Biochemist: The target is the DNA repair protein RadC-like protein from Novosphingobium.

Target sequence: MLSRDFPPLLADMMGPLAREVLLIAYLDTHGHALGHVFLGGEDANAVHGRYRPLIAPALRLGAAGFLLAHNHPSGDPRPSAADIRATHGLQALGRALELEFADHLVVGGRQVTSMRACGLLGGRIERRRRAA

Starting antibody Fv, numbered sequentially along each chain: VH: QVQLVQSGAEVKKPGASVKVSCKASGYIFTRRAIHWVRQAPGQGLEWMGWIRPVNGNTNYAQKVQGRVTMTADTSTSTAYMDLRSLRSDDTAVYYCARSLGFITPDVWGQGTTVTVSS VL: DIVMTQTPLSLSVTPGQPASISCKSSQSVLNWLGFYRLYWYLQKPGQPPQLLIYEASNRASGVPDRFSGSGSGTDFTLKISRVEAEDVGIYYCMQSNEEPDTFGQGTKVEIK

This is the structural model for those sequences.
């Protein structure tokens, strides 16, 4: 179960890696983990054009949403412009499929940056009902 | 439009079972959990559990664990709640409700009155 | 289980006047992702509950802007800036931070 200890755990696990690794955690309506996928190397950039491997498990698990995490081997925990664009793309796909995009965590060294806390995510999937 | 339409009122004797249905329409049934919540006469709301229709996984409130079974039929987009070994304090209106993302629940059925009397 | 305590349990309000309902949880309902798992529902007479506010402060679709939610930690408030006849019913807060999901006792709002 994911908890307040998860970001420090990510930093310990992913911060020392010499290559980028992408974690996708699939969440239920309470934010509990239903499963996860790790992608490494060239596959860590799959968000830029290969959404199917990222989204398909969410549908099979009946997930309410998902969370991304990846590391920067440089030690810089700041999201790049490419990270932000890719995040917005996945957020839009999730919204169309009614999957909540919980957060994108960026690990640099021992630091973890939350894109939600930085105000870098778009709106939630709940939509205002249009007047009939 | 999203709708959850429940089966009609039931009168049961103690020790019997009741099975309430909840037919969903207006969304993709397998993509959302269905919650069950009950309300005894003059009382507040009590969560009973949920089911994920895509795979049948459930979680039940401890208070009803062992007496309740929740199922889903994806071919008819219908969820079911079966409560066994009924007691008079099971008299309530039973609601099904769905969630949207982390919002739980967001849309409710009309309710099914179950009366347990000897 | 997280206990949700509402005050008052009953309100009688003159139309057009404000109303305020308090909900206190026995422990924090802020999850590690930063979402307040706190919801407000209105149950009008003879109807199922309907969602008003999600995640402490966000109005659900179709809910008038006279309804607002606020709060943090364990203390949350629902405010109605100007009560109308259609607002009559029982208001519940609910937490979904830890299973089982739990509701407050309800606050009955009536028109004087």
């Amino acid at each position: 179960m994911l908890s307040r200890d998860f970001p420090p755990l990510l930093a310990d696990m992913m911060g020392p890696l010499a290559r980028e690794v992408l974690l996708i955690a699939y969440l239920d309506t309470h934010g509990h983990a239903l499963g996860h996928v790790f992608l490494g190397g060239e596959d860590a950039n799959a968000v830029h054009g290969r959404y199917r491997p990222l989204i398909a498990p969410a549908l099979r698990l009946g997930a309410a949403g998902f969370l991304l995490a990846h590391n920067h081997p440089s030690g810089d925990p700041r999201p790049s412009a490419a990270d932000i664009r890719a995040t917005h793309g996945l957020q839009a796909l999730g919204r169309a499929l009614e999957l909540e995009f919980a957060d994108h965590l960026v690990v640099g060294g021992r630091q973890v940056t939350s894109m939600r806390a930085c105000g870098l995510l778009g709106g939630r999937i709940e939509r205002r009902r249009r007047a009939a | 439009q999203v709708q959850l339409v429940q089966s009609g009122a039931e009168v049961k004797k103690p020790g019997a079972s009741v099975k309430v249905s909840c037919k969903a329409s207006g969304y993709i049934f397998t993509r959302r959990a269905i919650h069950w919540v009950r309300q005894a006469p003059g009382q507040g709301l009590e969560w009973m559990g949920w089911i994920r229709p895509v795979n049948g996984n459930t979680n039940y409130a401890q208070k009803v664990q062992g007496r309740v079974t929740m199922t889903a039929d994806t071919s008819t987009s219908t969820a079911y709640m079966d409560l066994r070994s009924l007691r008079s304090d099971d008299t309530a209106v039973y609601y099904c409700a769905r969630s949207l993302g982390f919002i739980t629940p967001d849309v409710w059925g009309q309710g099914t009155t179950v009366t347990v009397s000897s | 289980d997280i206990v949700m305590t509402q005050t008052p349990l009953s309100l009688s309000v003159t139309p057009g006047q404000p109303a305020s309902i308090s909900c206190k949880s026995s422990q924090s309902v802020l999850n590690w992702l930063g979402f307040y798992r706190l919801y407000w529902y209105l149950q009008k007479p003879g109807q199922p509950p309907q969602l008003l506010i999600y995640e402490a402060s966000n109005r659900a679709s179709g809910v008038p802007d006279r309804f607002s939610g606020s709060g943090s930690g364990t203390d949350f408030t629902l405010k109605i800036s100007r009560v109308e006849a259609e607002d009559v019913g029982i208001y519940y807060c609910m937490q979904s931070n830890e299973e089982p999901d739990t509701f407050g006792q309800g606050t009955k709002v009536e028109i004087k």

Structural biologist: All the structures and binding outcomes here are computed predictions, not measurements.

Biochemist: What do heavy-chain F102K and T104H do?

Structural biologist: Predicted affinity falls sharply against the starting design, our reference. In CDR-H3, F102 nestles among target L27, T29, A64, G65, E100 and A102, while T104 meets target T29. Lysine probably suits that largely nonpolar patch poorly, but the variant cannot be placed reliably, so its contacts are unknown.

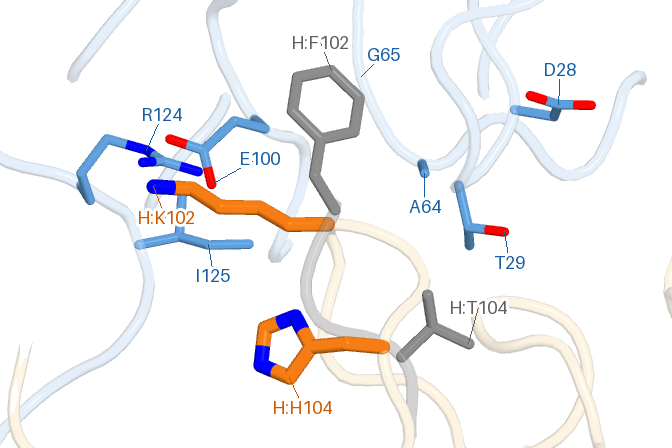
Heavy-chain F102K and T104H overlaid on the reference pose near target T29, A64 and E100, with old side chains gray, new ones orange and target residues blue. Only one of the repeated predictions is pictured each time, with dashes for its possible hydrogen bonds; some don't hold up in repeat predictions, and the text doesn't count them.

Biochemist: And light-chain Y36I, E98Q and D101E?

Structural biologist: The predicted effect is strongly negative. Only D101, in CDR-L3, has a steady contact beforehand, a hydrogen bond to target H30. Glutamate keeps the charge with a longer reach, and without a dependable pose the contacts don't explain the loss.

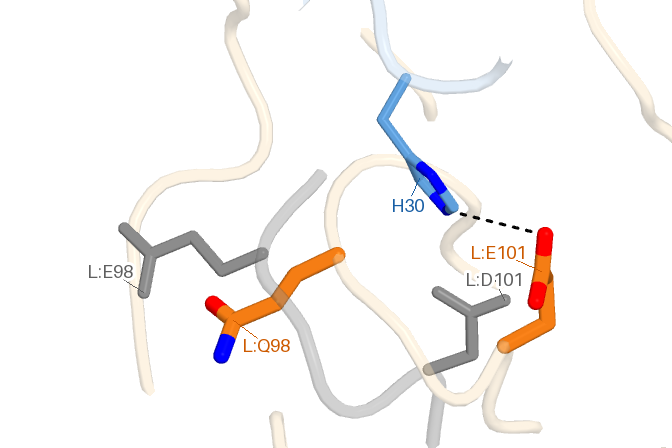
Light-chain D101E and E98Q beside target H30.

Biochemist: What about heavy-chain W50Y and G101Y?

Structural biologist: They are expected to reduce affinity greatly. W50 in CDR-H2 grazes target H30, and G101 in CDR-H3 skims target T29, A64, E98, E100 and I125. No clear pose emerges; a tyrosine ring may not fit where glycine sits.

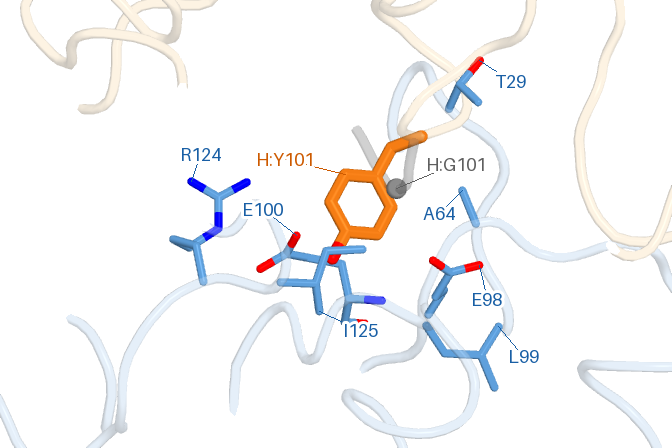
Heavy-chain G101Y overlaid on the reference pose near target T29, E98 and I125.

Biochemist: How do heavy-chain T104S and light-chain F35Y fare?

Structural biologist: This pair is predicted to be very damaging. Serine removes a methyl group beside target T29, and tyrosine adds a hydroxyl to the CDR-L1 ring lying against target R116 and R124. Why such modest mutations leave the pose uncertain is unclear.

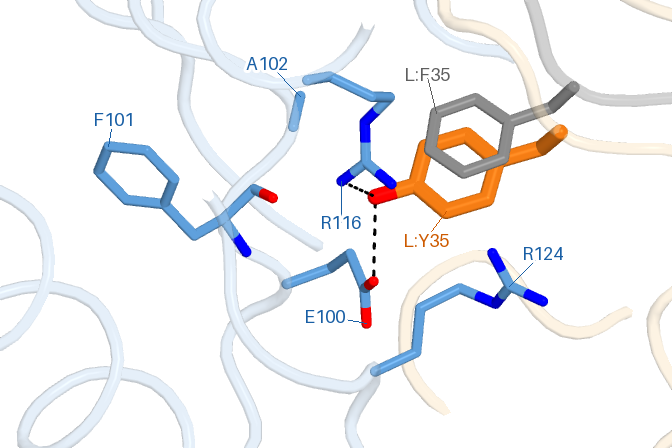
Light-chain F35Y beside target R116 and R124.

Biochemist: Heavy-chain R32K and L100S, with light-chain E99D?

Structural biologist: Predicted affinity falls steeply. In the reference, heavy-chain R32 forms a salt bridge with target E98, heavy-chain L100 rests against target E98, I125 and E126, and light-chain E99 meets target H30. The new placement is unresolved, but charges are conserved, so lost reach or packing seems plausible.

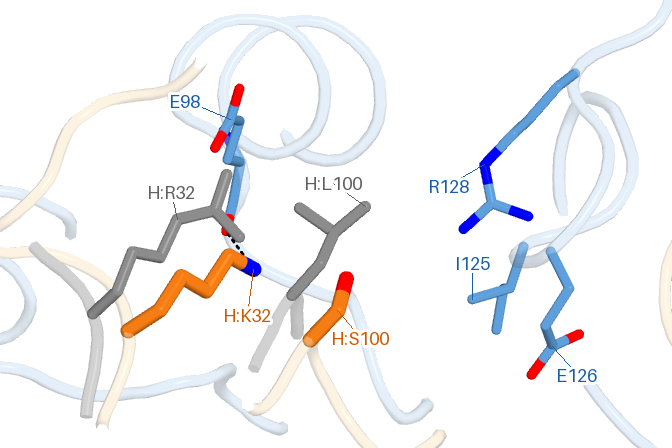
Heavy-chain L100S and R32K near target E98, I125 and E126.

Biochemist: Suppose heavy-chain L100Y joins light-chain L30E and F35W?

Structural biologist: The predicted effect is markedly negative, with no trustworthy pose. Larger side chains could crowd target I125 and R124. Light-chain L30 only brushes target R4, and offering that arginine an acid does not rescue the combination.

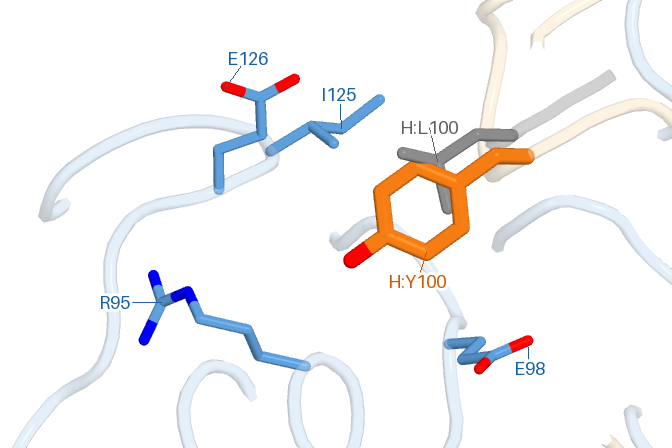
Heavy-chain L100Y near target E98, I125 and E126.

Biochemist: What happens with heavy-chain F102A and light-chain Y54P?

Structural biologist: They are expected to reduce affinity severely. Alanine removes the ring covering the patch around target L27 and A64. Proline replaces a framework tyrosine touching target E126 and may distort the backbone. Either could explain why the model finds no convincing pose.

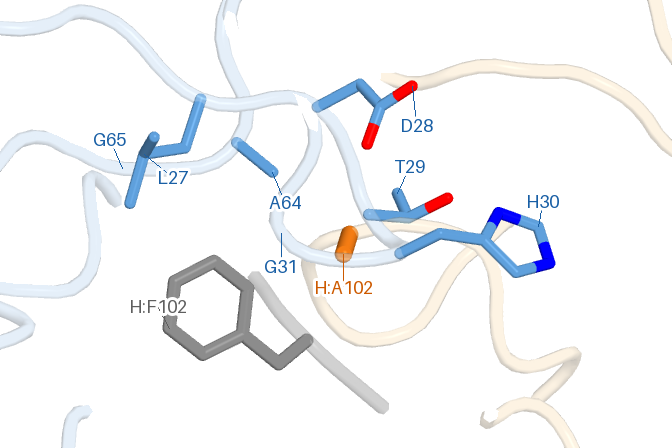
Heavy-chain F102A overlaid on the reference pose near target L27, T29 and A64.

Biochemist: And heavy-chain R32K with light-chain R37Y?

Structural biologist: Predicted affinity falls a long way, and the placement is uncertain. Light-chain R37 donates a hydrogen bond to the backbone of target T29, which tyrosine may not reproduce. Lysine may likewise miss arginine's salt-bridge geometry at target E98.

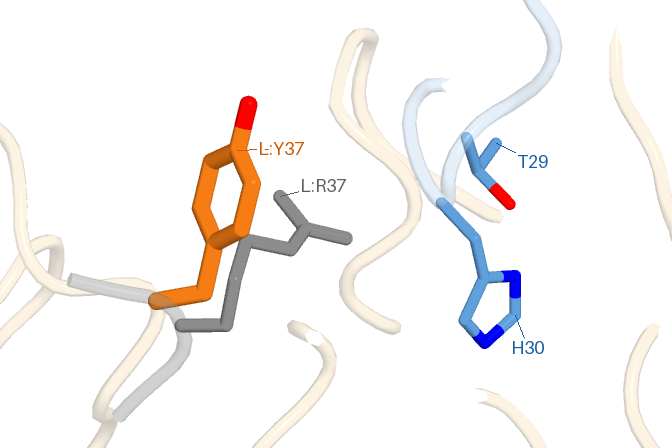
Light-chain R37Y overlaid on the reference pose near target T29 and H30.

Biochemist: What of heavy-chain R32N and F102D, plus light-chain A60H?

Structural biologist: These are predicted to be highly damaging. Asparagine removes the charge paired with target E98, and aspartate puts an acid where the ring meets nonpolar residues and target E100. Repulsion is plausible, though no reliable pose confirms it. Light-chain A60 has no steady contact to lose.

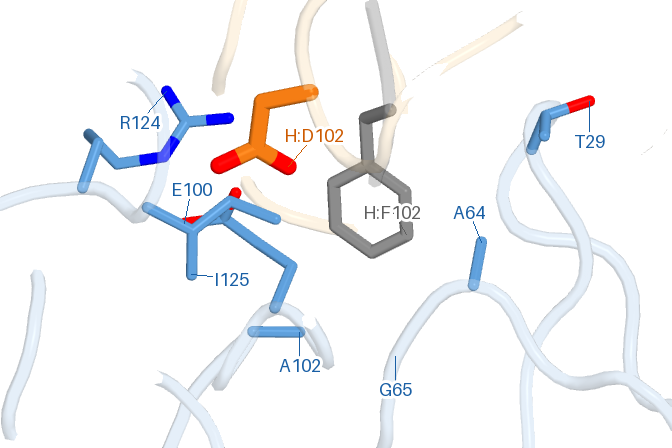
Heavy-chain F102D overlaid on the reference pose near target A64, E100 and A102.

Biochemist: How about heavy-chain L100T and I103L?

Structural biologist: The predicted effect is large and negative. Both original CDR-H3 residues lean on target E126. Threonine is shorter and more polar, and leucine branches differently from isoleucine, so the fit may suffer, although the new contacts are unknown.

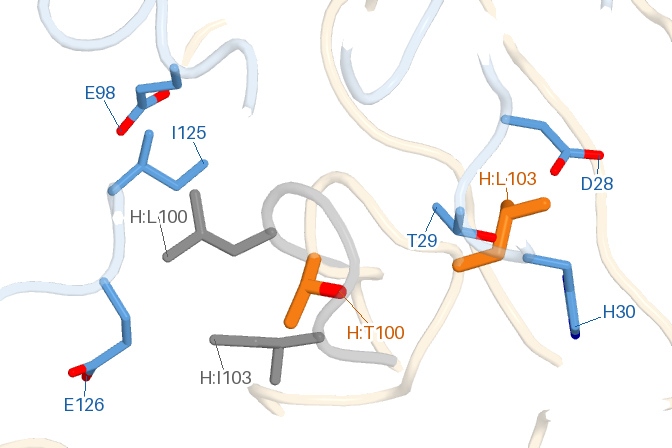
Heavy-chain L100T and I103L overlaid on the reference pose near target I125 and E126.

Biochemist: Heavy-chain R52Y, V54F and L100N?

Structural biologist: Predicted affinity falls heavily, with no settled pose. In CDR-H2, R52 lies against target L34 and G62, while V54 skims target L59 through G62. Rings might crowd that surface, and asparagine might weaken packing against target I125.

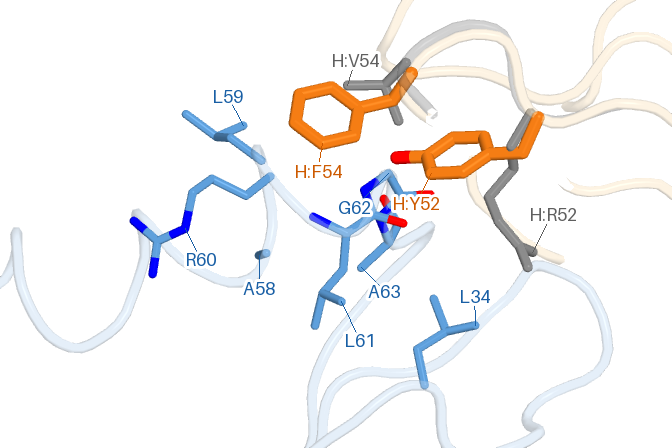
Heavy-chain R52Y and V54F overlaid on the reference pose near target L34, R60 and G62.

Biochemist: What do heavy-chain S99P and light-chain Y36I give?

Structural biologist: Predicted affinity rises, and this design becomes the reference. Proline, like serine, only grazes target T29, and light-chain position 36 makes no steady contact either way. Elsewhere, heavy-chain R32 gains a hydrogen bond to the target E98 backbone, and light-chain Y54 meets target R127. Heavy-chain T104 loses its packing with target T29, and light-chain S61 loses a hydrogen bond to target R127 and packing with target R129. The benefit may come through loop shape, but neither mutation is isolated.

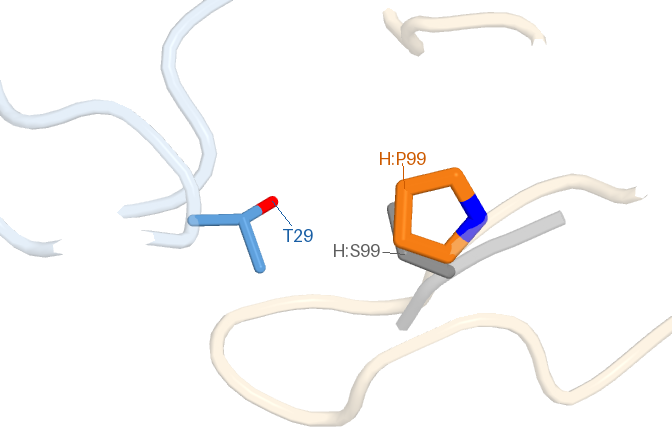
Heavy-chain S99P beside target T29.

Biochemist: On that background, what about light-chain N97L, E98Q and D101E?

Structural biologist: They are expected to reduce affinity. Light-chain E101 keeps the hydrogen bond to target H30, which the new leucine and glutamine lightly touch. However, heavy-chain F102 loses contact with target G65, and light-chain Y54 with target R127, suggesting a shift beyond CDR-L3.

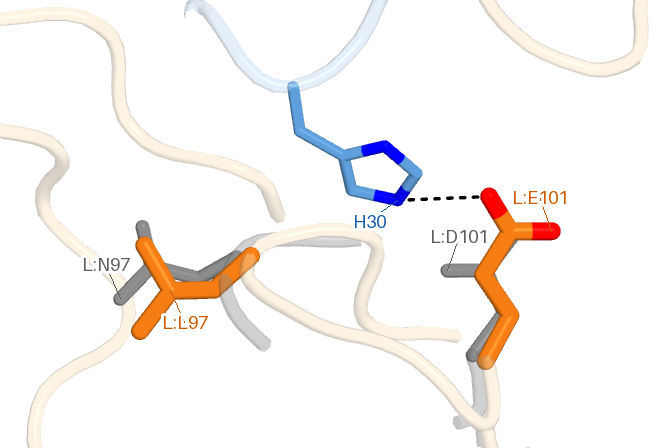
Light-chain D101E and N97L beside target H30.

Biochemist: And light-chain F35Q, S96H and D101T?

Structural biologist: That set is predicted to be severely damaging. It removes the ring against target R116 and R124 and replaces both residues that hydrogen-bond to target H30. Either loss could matter, and the variant has no dependable pose.

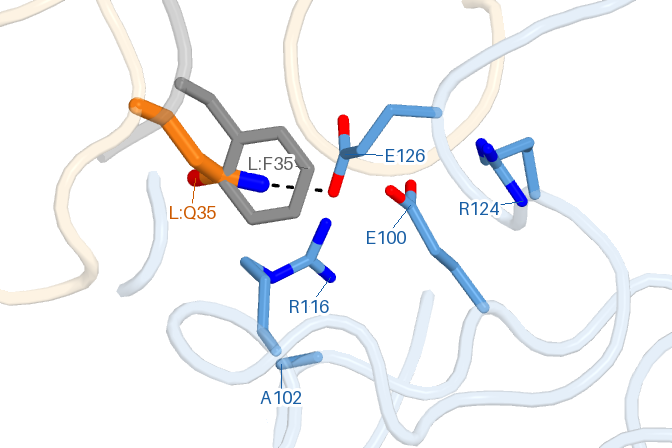
Light-chain F35Q near target R116 and R124.

Biochemist: Heavy-chain R31M with light-chain F35Y and D101E?

Structural biologist: The predicted effect is negative. Yet methionine still meets target L59, tyrosine target R116 and R124, and glutamate target H30. Heavy-chain V54 and P99 gain packing with target R60 and T29 respectively, while light-chain Y54 loses target R127. These contacts don't readily explain the decline.

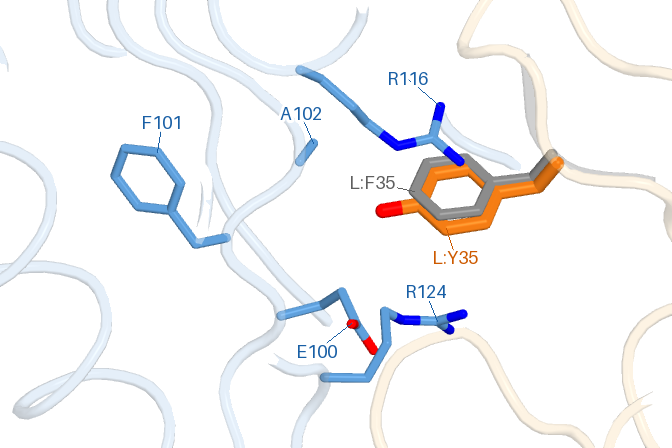
Light-chain F35Y near target R116 and R124.

Biochemist: What about heavy-chain P105I with light-chain N97L and D101E?

Structural biologist: They are expected to enhance affinity, and all three join the reference. Heavy-chain position 105 has no steady contact before or after. Light-chain L97 now brushes target H30, and light-chain E101 retains its hydrogen bond there, although light-chain S96 loses its own. Heavy-chain R32 gains a hydrogen bond to the backbone of target L97. Both light-chain mutations also appear in the unfavorable design with light-chain E98Q, so the difference may lie in reshaping CDR-H3, keeping light-chain E98, or both.

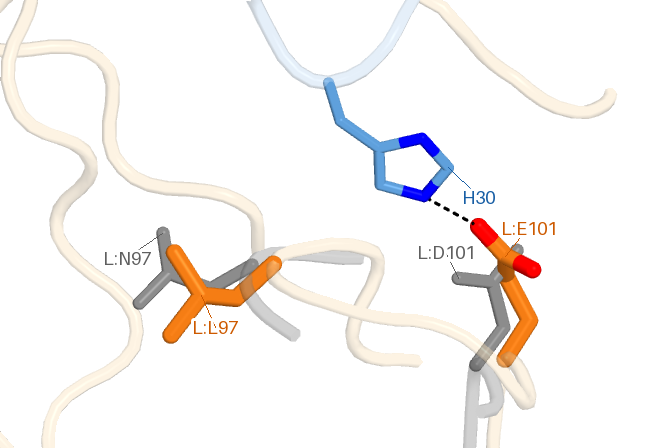
Light-chain D101E and N97L next to target H30.

Biochemist: And heavy-chain A33P with light-chain N58K?

Structural biologist: They are predicted to be tolerated, with essentially no change, so the reference stays. Neither original residue has a steady contact, nor does the proline, while the lysine approaches the like-charged target R124. Heavy-chain R32 loses hydrogen bonds to the target L97 and E98 backbone and trades packing with target E98 for A64. Heavy-chain R52 gains a hydrogen bond to the target G62 backbone. Gains and losses may cancel.

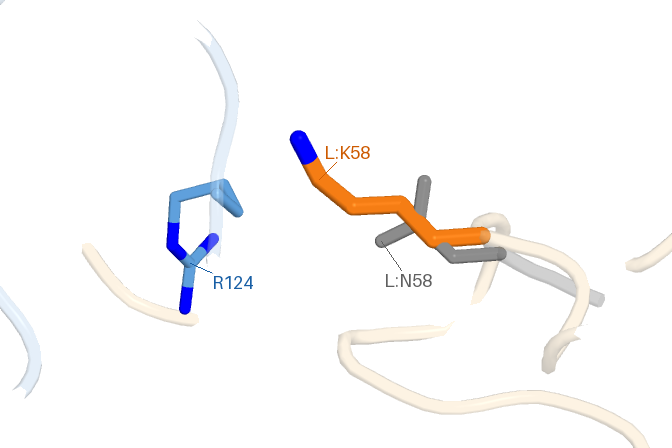
Light-chain N58K near target R124.

Biochemist: Which design is best overall?

Structural biologist: The one carrying heavy-chain S99P and P105I with light-chain Y36I, N97L and D101E. Its predicted affinity is far above the start's, and its interface is modeled with confidence.

Its sequence: VH: QVQLVQSGAEVKKPGASVKVSCKASGYIFTRRAIHWVRQAPGQGLEWMGWIRPVNGNTNYAQKVQGRVTMTADTSTSTAYMDLRSLRSDDTAVYYCARPLGFITIDVWGQGTTVTVSS VL: DIVMTQTPLSLSVTPGQPASISCKSSQSVLNWLGFIRLYWYLQKPGQPPQLLIYEASNRASGVPDRFSGSGSGTDFTLKISRVEAEDVGIYYCMQSLEEPETFGQGTKVEIK

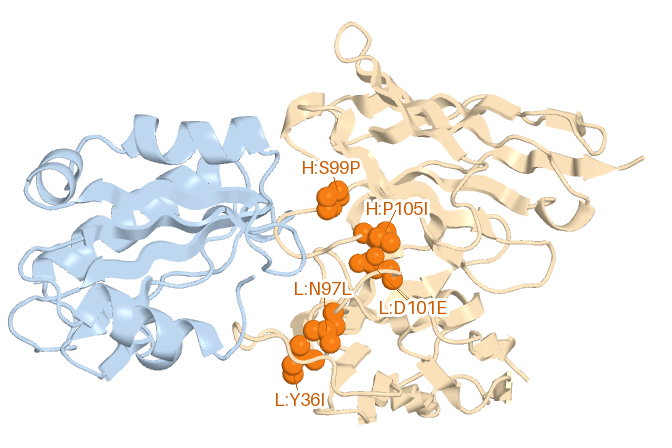
The final complex, with the target pale blue, the binder pale orange and side chains that differ from the start as orange spheres.

Biochemist: So what does this target want from a binder?

Structural biologist: The predictions favor hydrophobic packing supported by charge pairs. That means an aromatic heavy-chain F102 against target L27 and A64, an aliphatic heavy-chain L100 against target I125, light-chain W32 on the target's N-terminal segment, and light-chain F35 against target R116 and R124.

In the best model, basic heavy-chain R32 and R98 pair with target E98, acidic heavy-chain D106 with target R127, and light-chain E55 with target R124. Light-chain R37 hydrogen-bonds to the target T29 backbone, and an acid at light-chain position 101 to target H30.

The predictions disfavor combinations that replace heavy-chain R32, L100 or F102 or light-chain F35, or that add bulk at heavy-chain G101, though no mutation appears alone. The favored designs keep those residues and mostly vary nearby loop positions with little direct contact.